A minibinder against bacterial NADPH dehydrogenase

The binder covers a patch of bacterial NADPH dehydrogenase where a helical face rich in glutamate and amide side chains lies beside a loop carrying tyrosine, proline and glycine. The effects on binding described here may be believable, but they and the structures behind them are computed, not measured.

Target sequence: MKLFEPYNIKNVTLKNRIVMPPMCMYQAAADGFPTLFHIAHYGGRAVGGAGLIIVESTGVTPEGRITDQDLGIWDDNHIPALKQIVDVCHREGAKIAVQINHAGRKSTSLAGGPFGPSAIPFSDKDRTPYELTKNQISTIVTAFQKAAERANAAGFDALEVHAAHGYLLHSFLSPLTNRRTDEYGGSLKNRAQFLREVLEAIRKVWPATKPLWLRVSAHDYAEGGIDGGMMVQIINEIAALADLVHVSTGGLLPAGVRDYPGYQVGLSEQIRRECKKPTIAVGLITNTEMAEEILQNGRADLVAFGRELLRNPYFAVQAAEKYDVPGYVPEPYKRAYPHRKE

Starting binder sequence: RSAEELLALARRLLPEGEPAADRVVEVYREQGVEAAEEPNTAMYRVFFRMIRALVRARRDFADDPDVQRRAKELSQQQKAIVDEQLDRLPRAAQ

The binder has 94 residues. Its second helix meets the target around Glu289 and Glu293, while its third runs past the target's Asn297 and Arg299 toward the loop holding Tyr260. Each mutant makes one change to the binder and is compared with the baseline, the best design up to that point.

What does p.Ile51Ala do in the second helix? The modelled interface deteriorates sharply. Ile51 rests against the target's Glu293 and Gln296, and with alanine the binder has no reliable predicted placement. A lone methyl group is probably too small to cover the carbon portions of those two side chains.

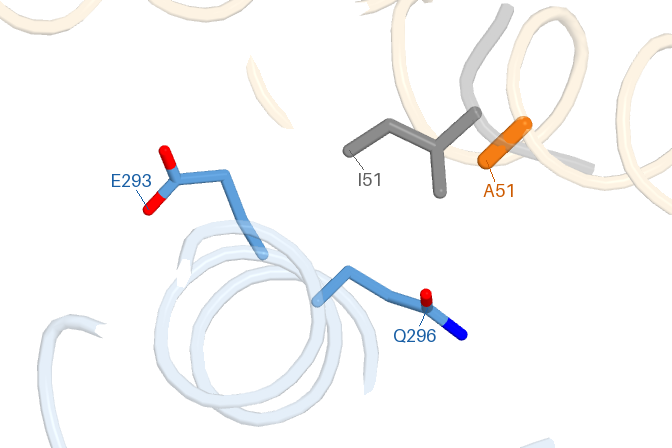
The p.Ile51Ala change beside the target's Glu293 and Gln296, with the old side chain in gray, the new one in orange and target residues in blue. Here and below, any dashes link polar atoms that lie close in one sampled model; a bond that most other predictions lack is treated as absent in the text.

How does p.Val82Tyr fare in the third helix? It ranks far lower. Val82 sits against the target's Glu293 and Arg299, whereas the tyrosine mutant cannot be positioned with confidence. A space that suits a compact, branched side chain may have no room for an aromatic ring.

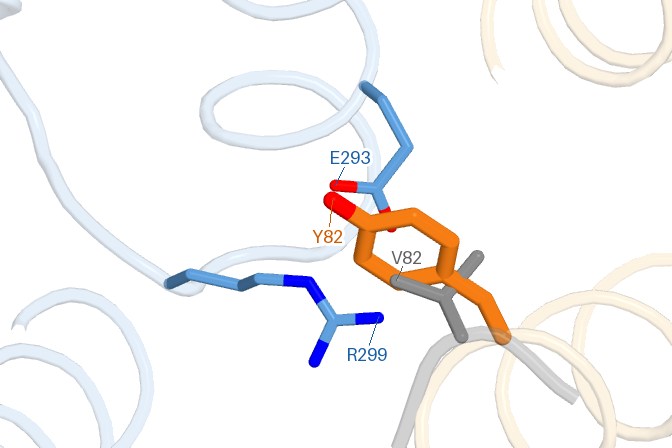
The p.Val82Tyr change with the target's Glu293 and Arg299.

What follows from p.Ile51Glu? The predicted effect is strongly negative, and the binding arrangement becomes uncertain. Glutamate would put a negative charge where isoleucine touches the target's acidic Glu293. Taken with the alanine result, this suggests that the position needs both bulk and a nonpolar surface.

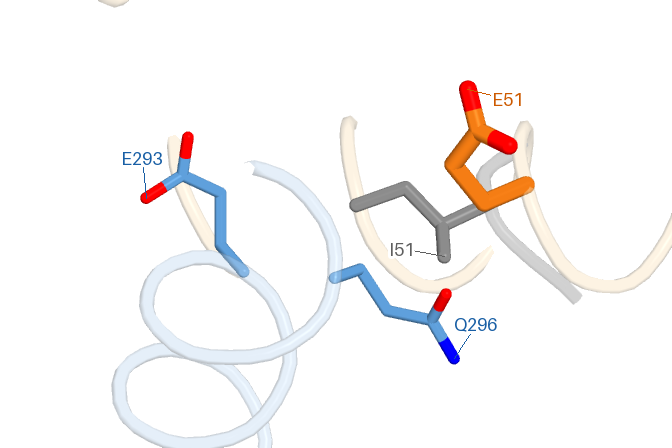
The p.Ile51Glu change with the target's Glu293 and Gln296.

How does the second helix respond to p.Arg45Met? The change is predicted to be very damaging. Arg45 lies against the target's Glu289, and methionine does too, so the contacts alone do not explain the drop. One possibility is that arginine's positive charge complements this acidic face even without forming a salt bridge.

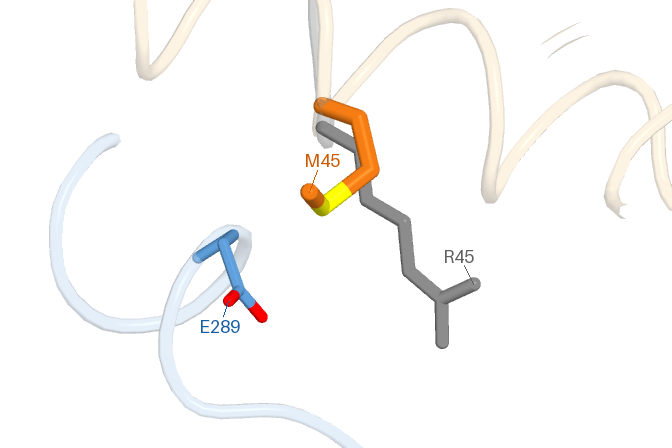
The p.Arg45Met change with the target's Glu289.

And p.Arg45Gly at the same position? This mutant is far inferior by the score, with no dependable model of the complex. Glycine has no side chain to lay against the target's Glu289 and tends to loosen helices. Like methionine, it also removes the positive charge, which may be their shared weakness.

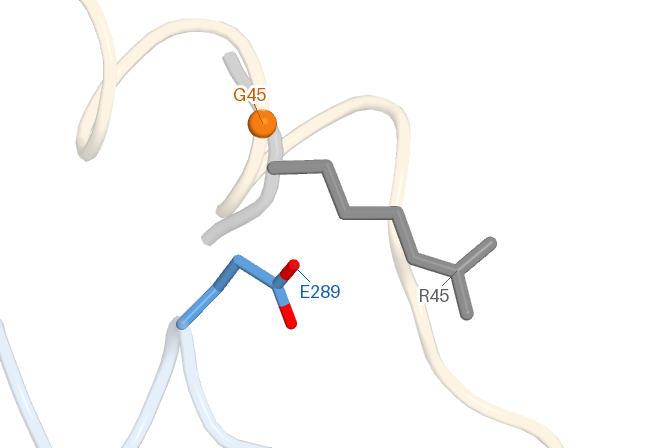
The p.Arg45Gly change with the target's Glu289.

What is the effect of p.Lys79Tyr in the third helix? The modelled interface deteriorates badly. Lys79 forms a salt bridge with the target's Glu269 and touches Asn297 and Arg299, despite sharing the latter's charge. Tyrosine leaves the binder's position unresolved, plausibly because a rigid, neutral ring cannot replace that ion pair.

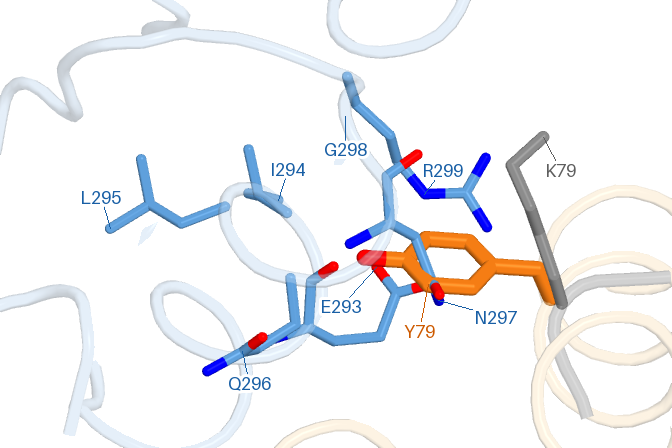
The p.Lys79Tyr mutant laid onto the earlier design's pose, with the target's Glu293 through Arg299.

Where does p.Lys79Arg stand? It ranks lower, plainly though less severely than tyrosine. Arginine keeps the salt bridge to the target's Glu269 and adds a hydrogen bond to the backbone of Asn297. It no longer lies against Arg299, yet remains near that positive charge. Charge alone appears insufficient here, and the slimmer lysine may fit better.

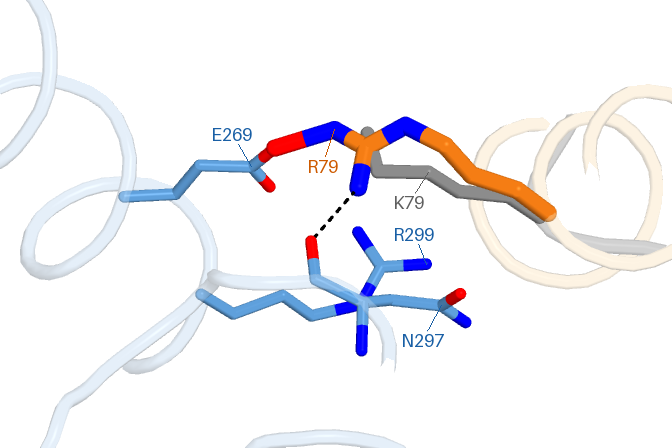
The p.Lys79Arg change with the target's Glu269, Asn297 and Arg299.

What happens with p.Val82Lys? The predicted effect is heavily negative, and no trustworthy placement emerges. Lysine might pair with the target's Glu293, but it would also bring a positive charge toward Arg299. Both lysine and tyrosine are longer and more polar than valine, which points to a snug site for a small hydrophobic residue.

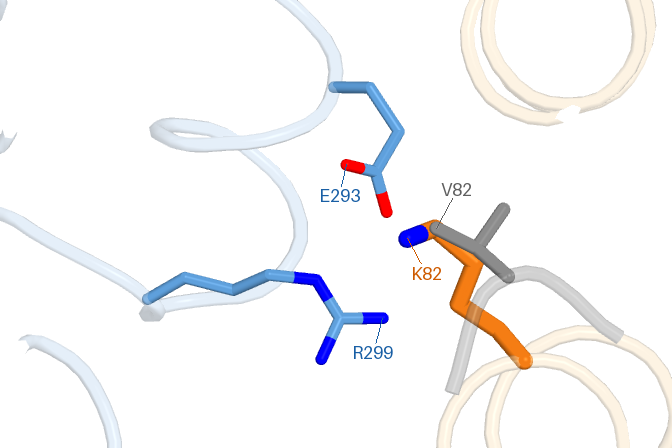
The p.Val82Lys change with the target's Glu293 and Arg299.

How does p.Leu89Phe compare, farther along the third helix? It is predicted to be tolerated, ranking about level with the baseline. Leucine and phenylalanine both lean on the target's Tyr260, which seems to accept either an aliphatic or an aromatic partner here. With no clear gain, Leu89 stays.

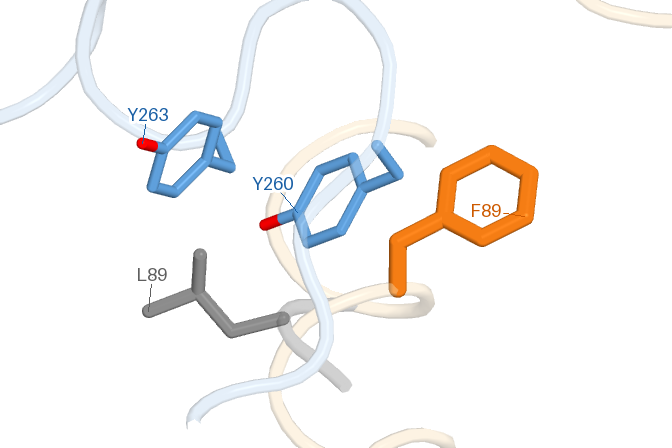
The p.Leu89Phe change with the target's Tyr260 and Tyr263.

What comes of p.Tyr44Leu in the second helix? The mutant ranks much lower. Tyr44 spreads across the target's Glu289, Met290 and Glu293, while the leucine version yields no convincing bound model. A broad ring with a polar tip probably suits this mix of methionine and acids better than a shorter, wholly nonpolar side chain.

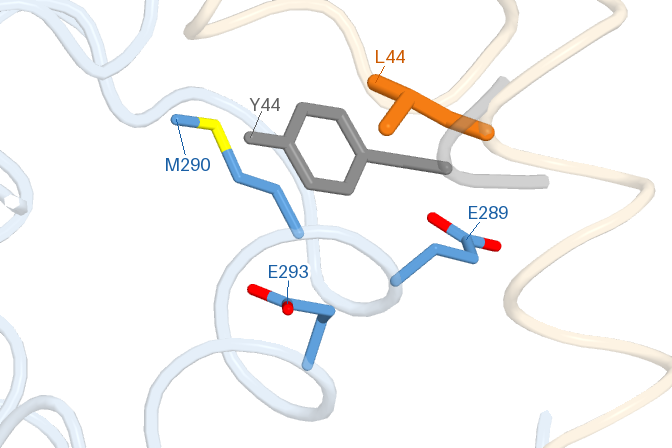
The p.Tyr44Leu mutant laid onto the earlier design's pose, with the target's Glu289, Met290 and Glu293.

What does p.Gln78His bring to the third helix? It is predicted to be highly damaging. Gln78 makes a hydrogen bond to the target's Asn297, but histidine only grazes Asn297 and Glu293. The binder's Leu86 also loses touch with the target's Gly262. The stiffer ring apparently cannot match the reach and geometry of glutamine's amide.

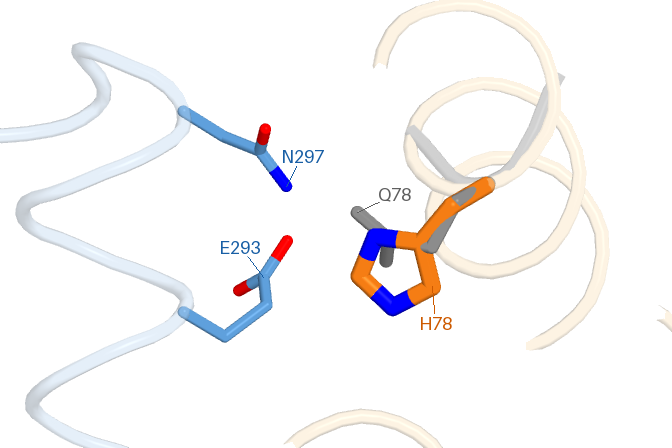
The p.Gln78His change with the target's Glu293 and Asn297.

How does p.Pro90Asp fare near the end of that helix? The modelled interface improves. Pro90 touches the target's Val257, Arg258 and Tyr260. Aspartate keeps only Tyr260 but now forms a hydrogen bond with it, and the binder's Ala93 settles against the same residue. The new bond may account for the gain, perhaps helped by removing a proline from the helix. This mutant becomes the baseline.

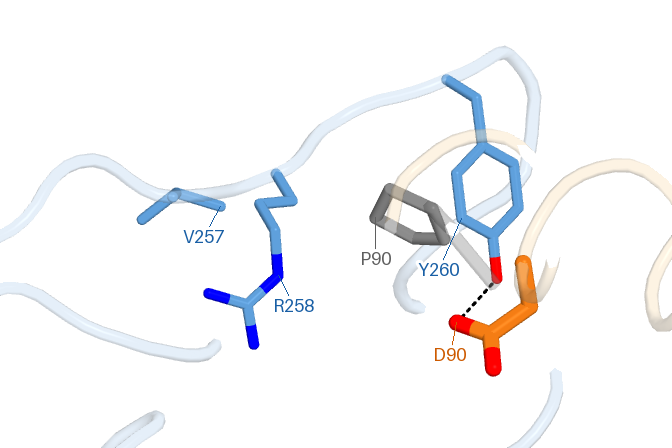
The p.Pro90Asp change with the target's Val257, Arg258 and Tyr260.

With Asp90 in place, what does p.Lys79Glu do? It is greatly inferior by the score, and the binder's placement is in doubt. Glutamate could in principle attract the target's Arg299, but it swaps the salt bridge to Glu269 for a likely repulsion. All the replacements at this position fit a preference for a slender, positive side chain.

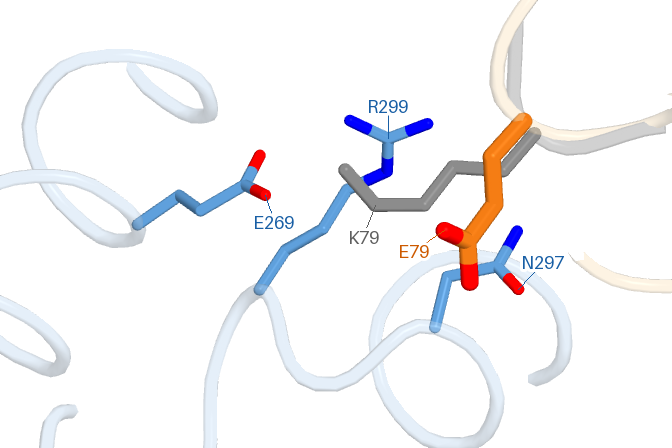
The p.Lys79Glu mutant laid onto the earlier design's pose, with the target's Glu269, Asn297 and Arg299.

What is the outcome of p.Leu86Tyr in the third helix? The predicted effect is strongly positive. In the current baseline, Leu86 touches the target's Gly262, while tyrosine covers both Gly262 and Val265. Elsewhere, the binder's Tyr28 gains a hydrogen bond to the backbone of the target's Asp259, and the binder's Tyr28 and Val33 both meet Tyr260. Glycine leaves room for a flat ring, which may seat the whole loop more closely against the binder. The baseline now carries both Tyr86 and Asp90.

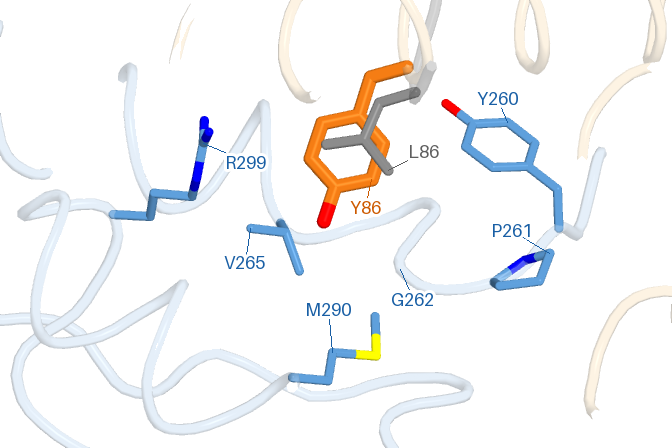
The p.Leu86Tyr change with the target's Tyr260, Pro261, Gly262, Val265, Met290 and Arg299.

How does p.Ala36Phe play out in the second helix? It ranks far lower. Ala36 only brushes the target's Pro261, and phenylalanine makes fuller contact, but the binder shifts. Its Phe47, Phe48 and Ile51 gain contacts with the target's Glu293, Asn287 and Glu289, respectively. Meanwhile its Val33 leaves Tyr260, its Asn40 leaves Pro261, and its Thr41 loses a hydrogen bond to Asn287. The ring seems to act as a wedge, gaining local contact at the cost of the wider fit.

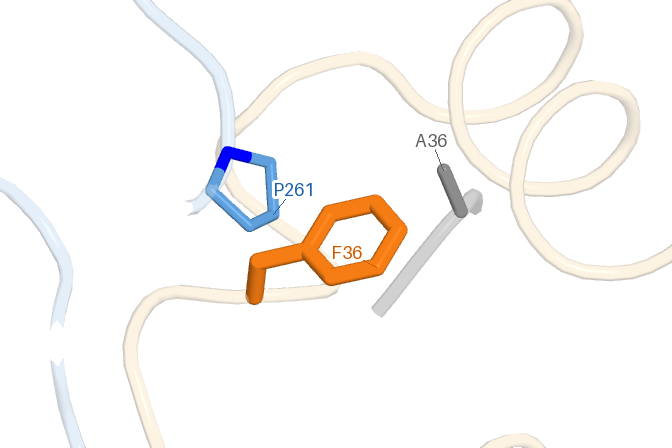
The p.Ala36Phe change with the target's Pro261, showing the old binder laid onto the new pose.

What about p.Asp90Glu? The modelled interface plainly deteriorates. Glutamate still touches the target's Tyr260 but loses aspartate's hydrogen bond to it. The charge is the same, so the extra methylene probably misplaces the carboxylate. Proline also lacks this bond, which supports its role in aspartate's advantage. Asp90 is retained.

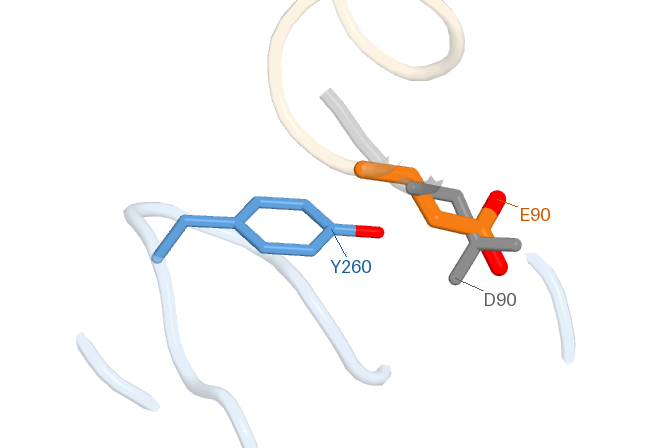
The p.Asp90Glu change with the target's Tyr260.

The best design overall combines p.Leu86Tyr and p.Pro90Asp. It ranks far higher than the starting binder, and its interface is predicted with confidence.

Final binder sequence: RSAEELLALARRLLPEGEPAADRVVEVYREQGVEAAEEPNTAMYRVFFRMIRALVRARRDFADDPDVQRRAKELSQQQKAIVDEQYDRLDRAAQ

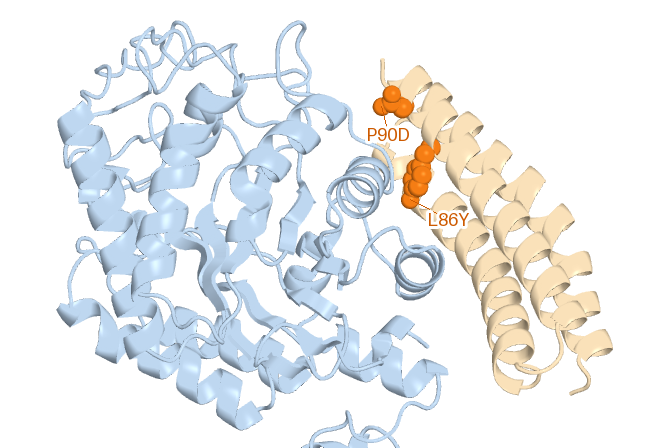
The whole final complex, with the target in pale blue, the binder in pale orange, and the side chains changed by p.Leu86Tyr and p.Pro90Asp as orange spheres.

On the target's helical face, the predictions favor keeping the binder's original side chains. That means a broad aromatic residue at 44, a positive arginine at 45 near Glu289, a bulky hydrophobe at 51 and a compact one at 82 beside Glu293. Glutamine at 78 supplies the hydrogen bond to Asn297, and lysine at 79 pairs with Glu269. The binder's Phe48 packing and its Asp83 salt bridge to Arg299 also persist, though neither position is tested.

At the target's loop, the predictions favor tyrosine at binder position 86 over Gly262 and Val265, and a short aspartate at 90 that can hydrogen bond to Tyr260. Either leucine or phenylalanine serves at 89. They argue against bulk at 36, long side chains at 82, acids at 51 or 79, and the loss of charge at 45. Even the conservative swaps of lysine to arginine at 79 and aspartate to glutamate at 90 carry a predicted cost, so length and shape appear to matter alongside charge.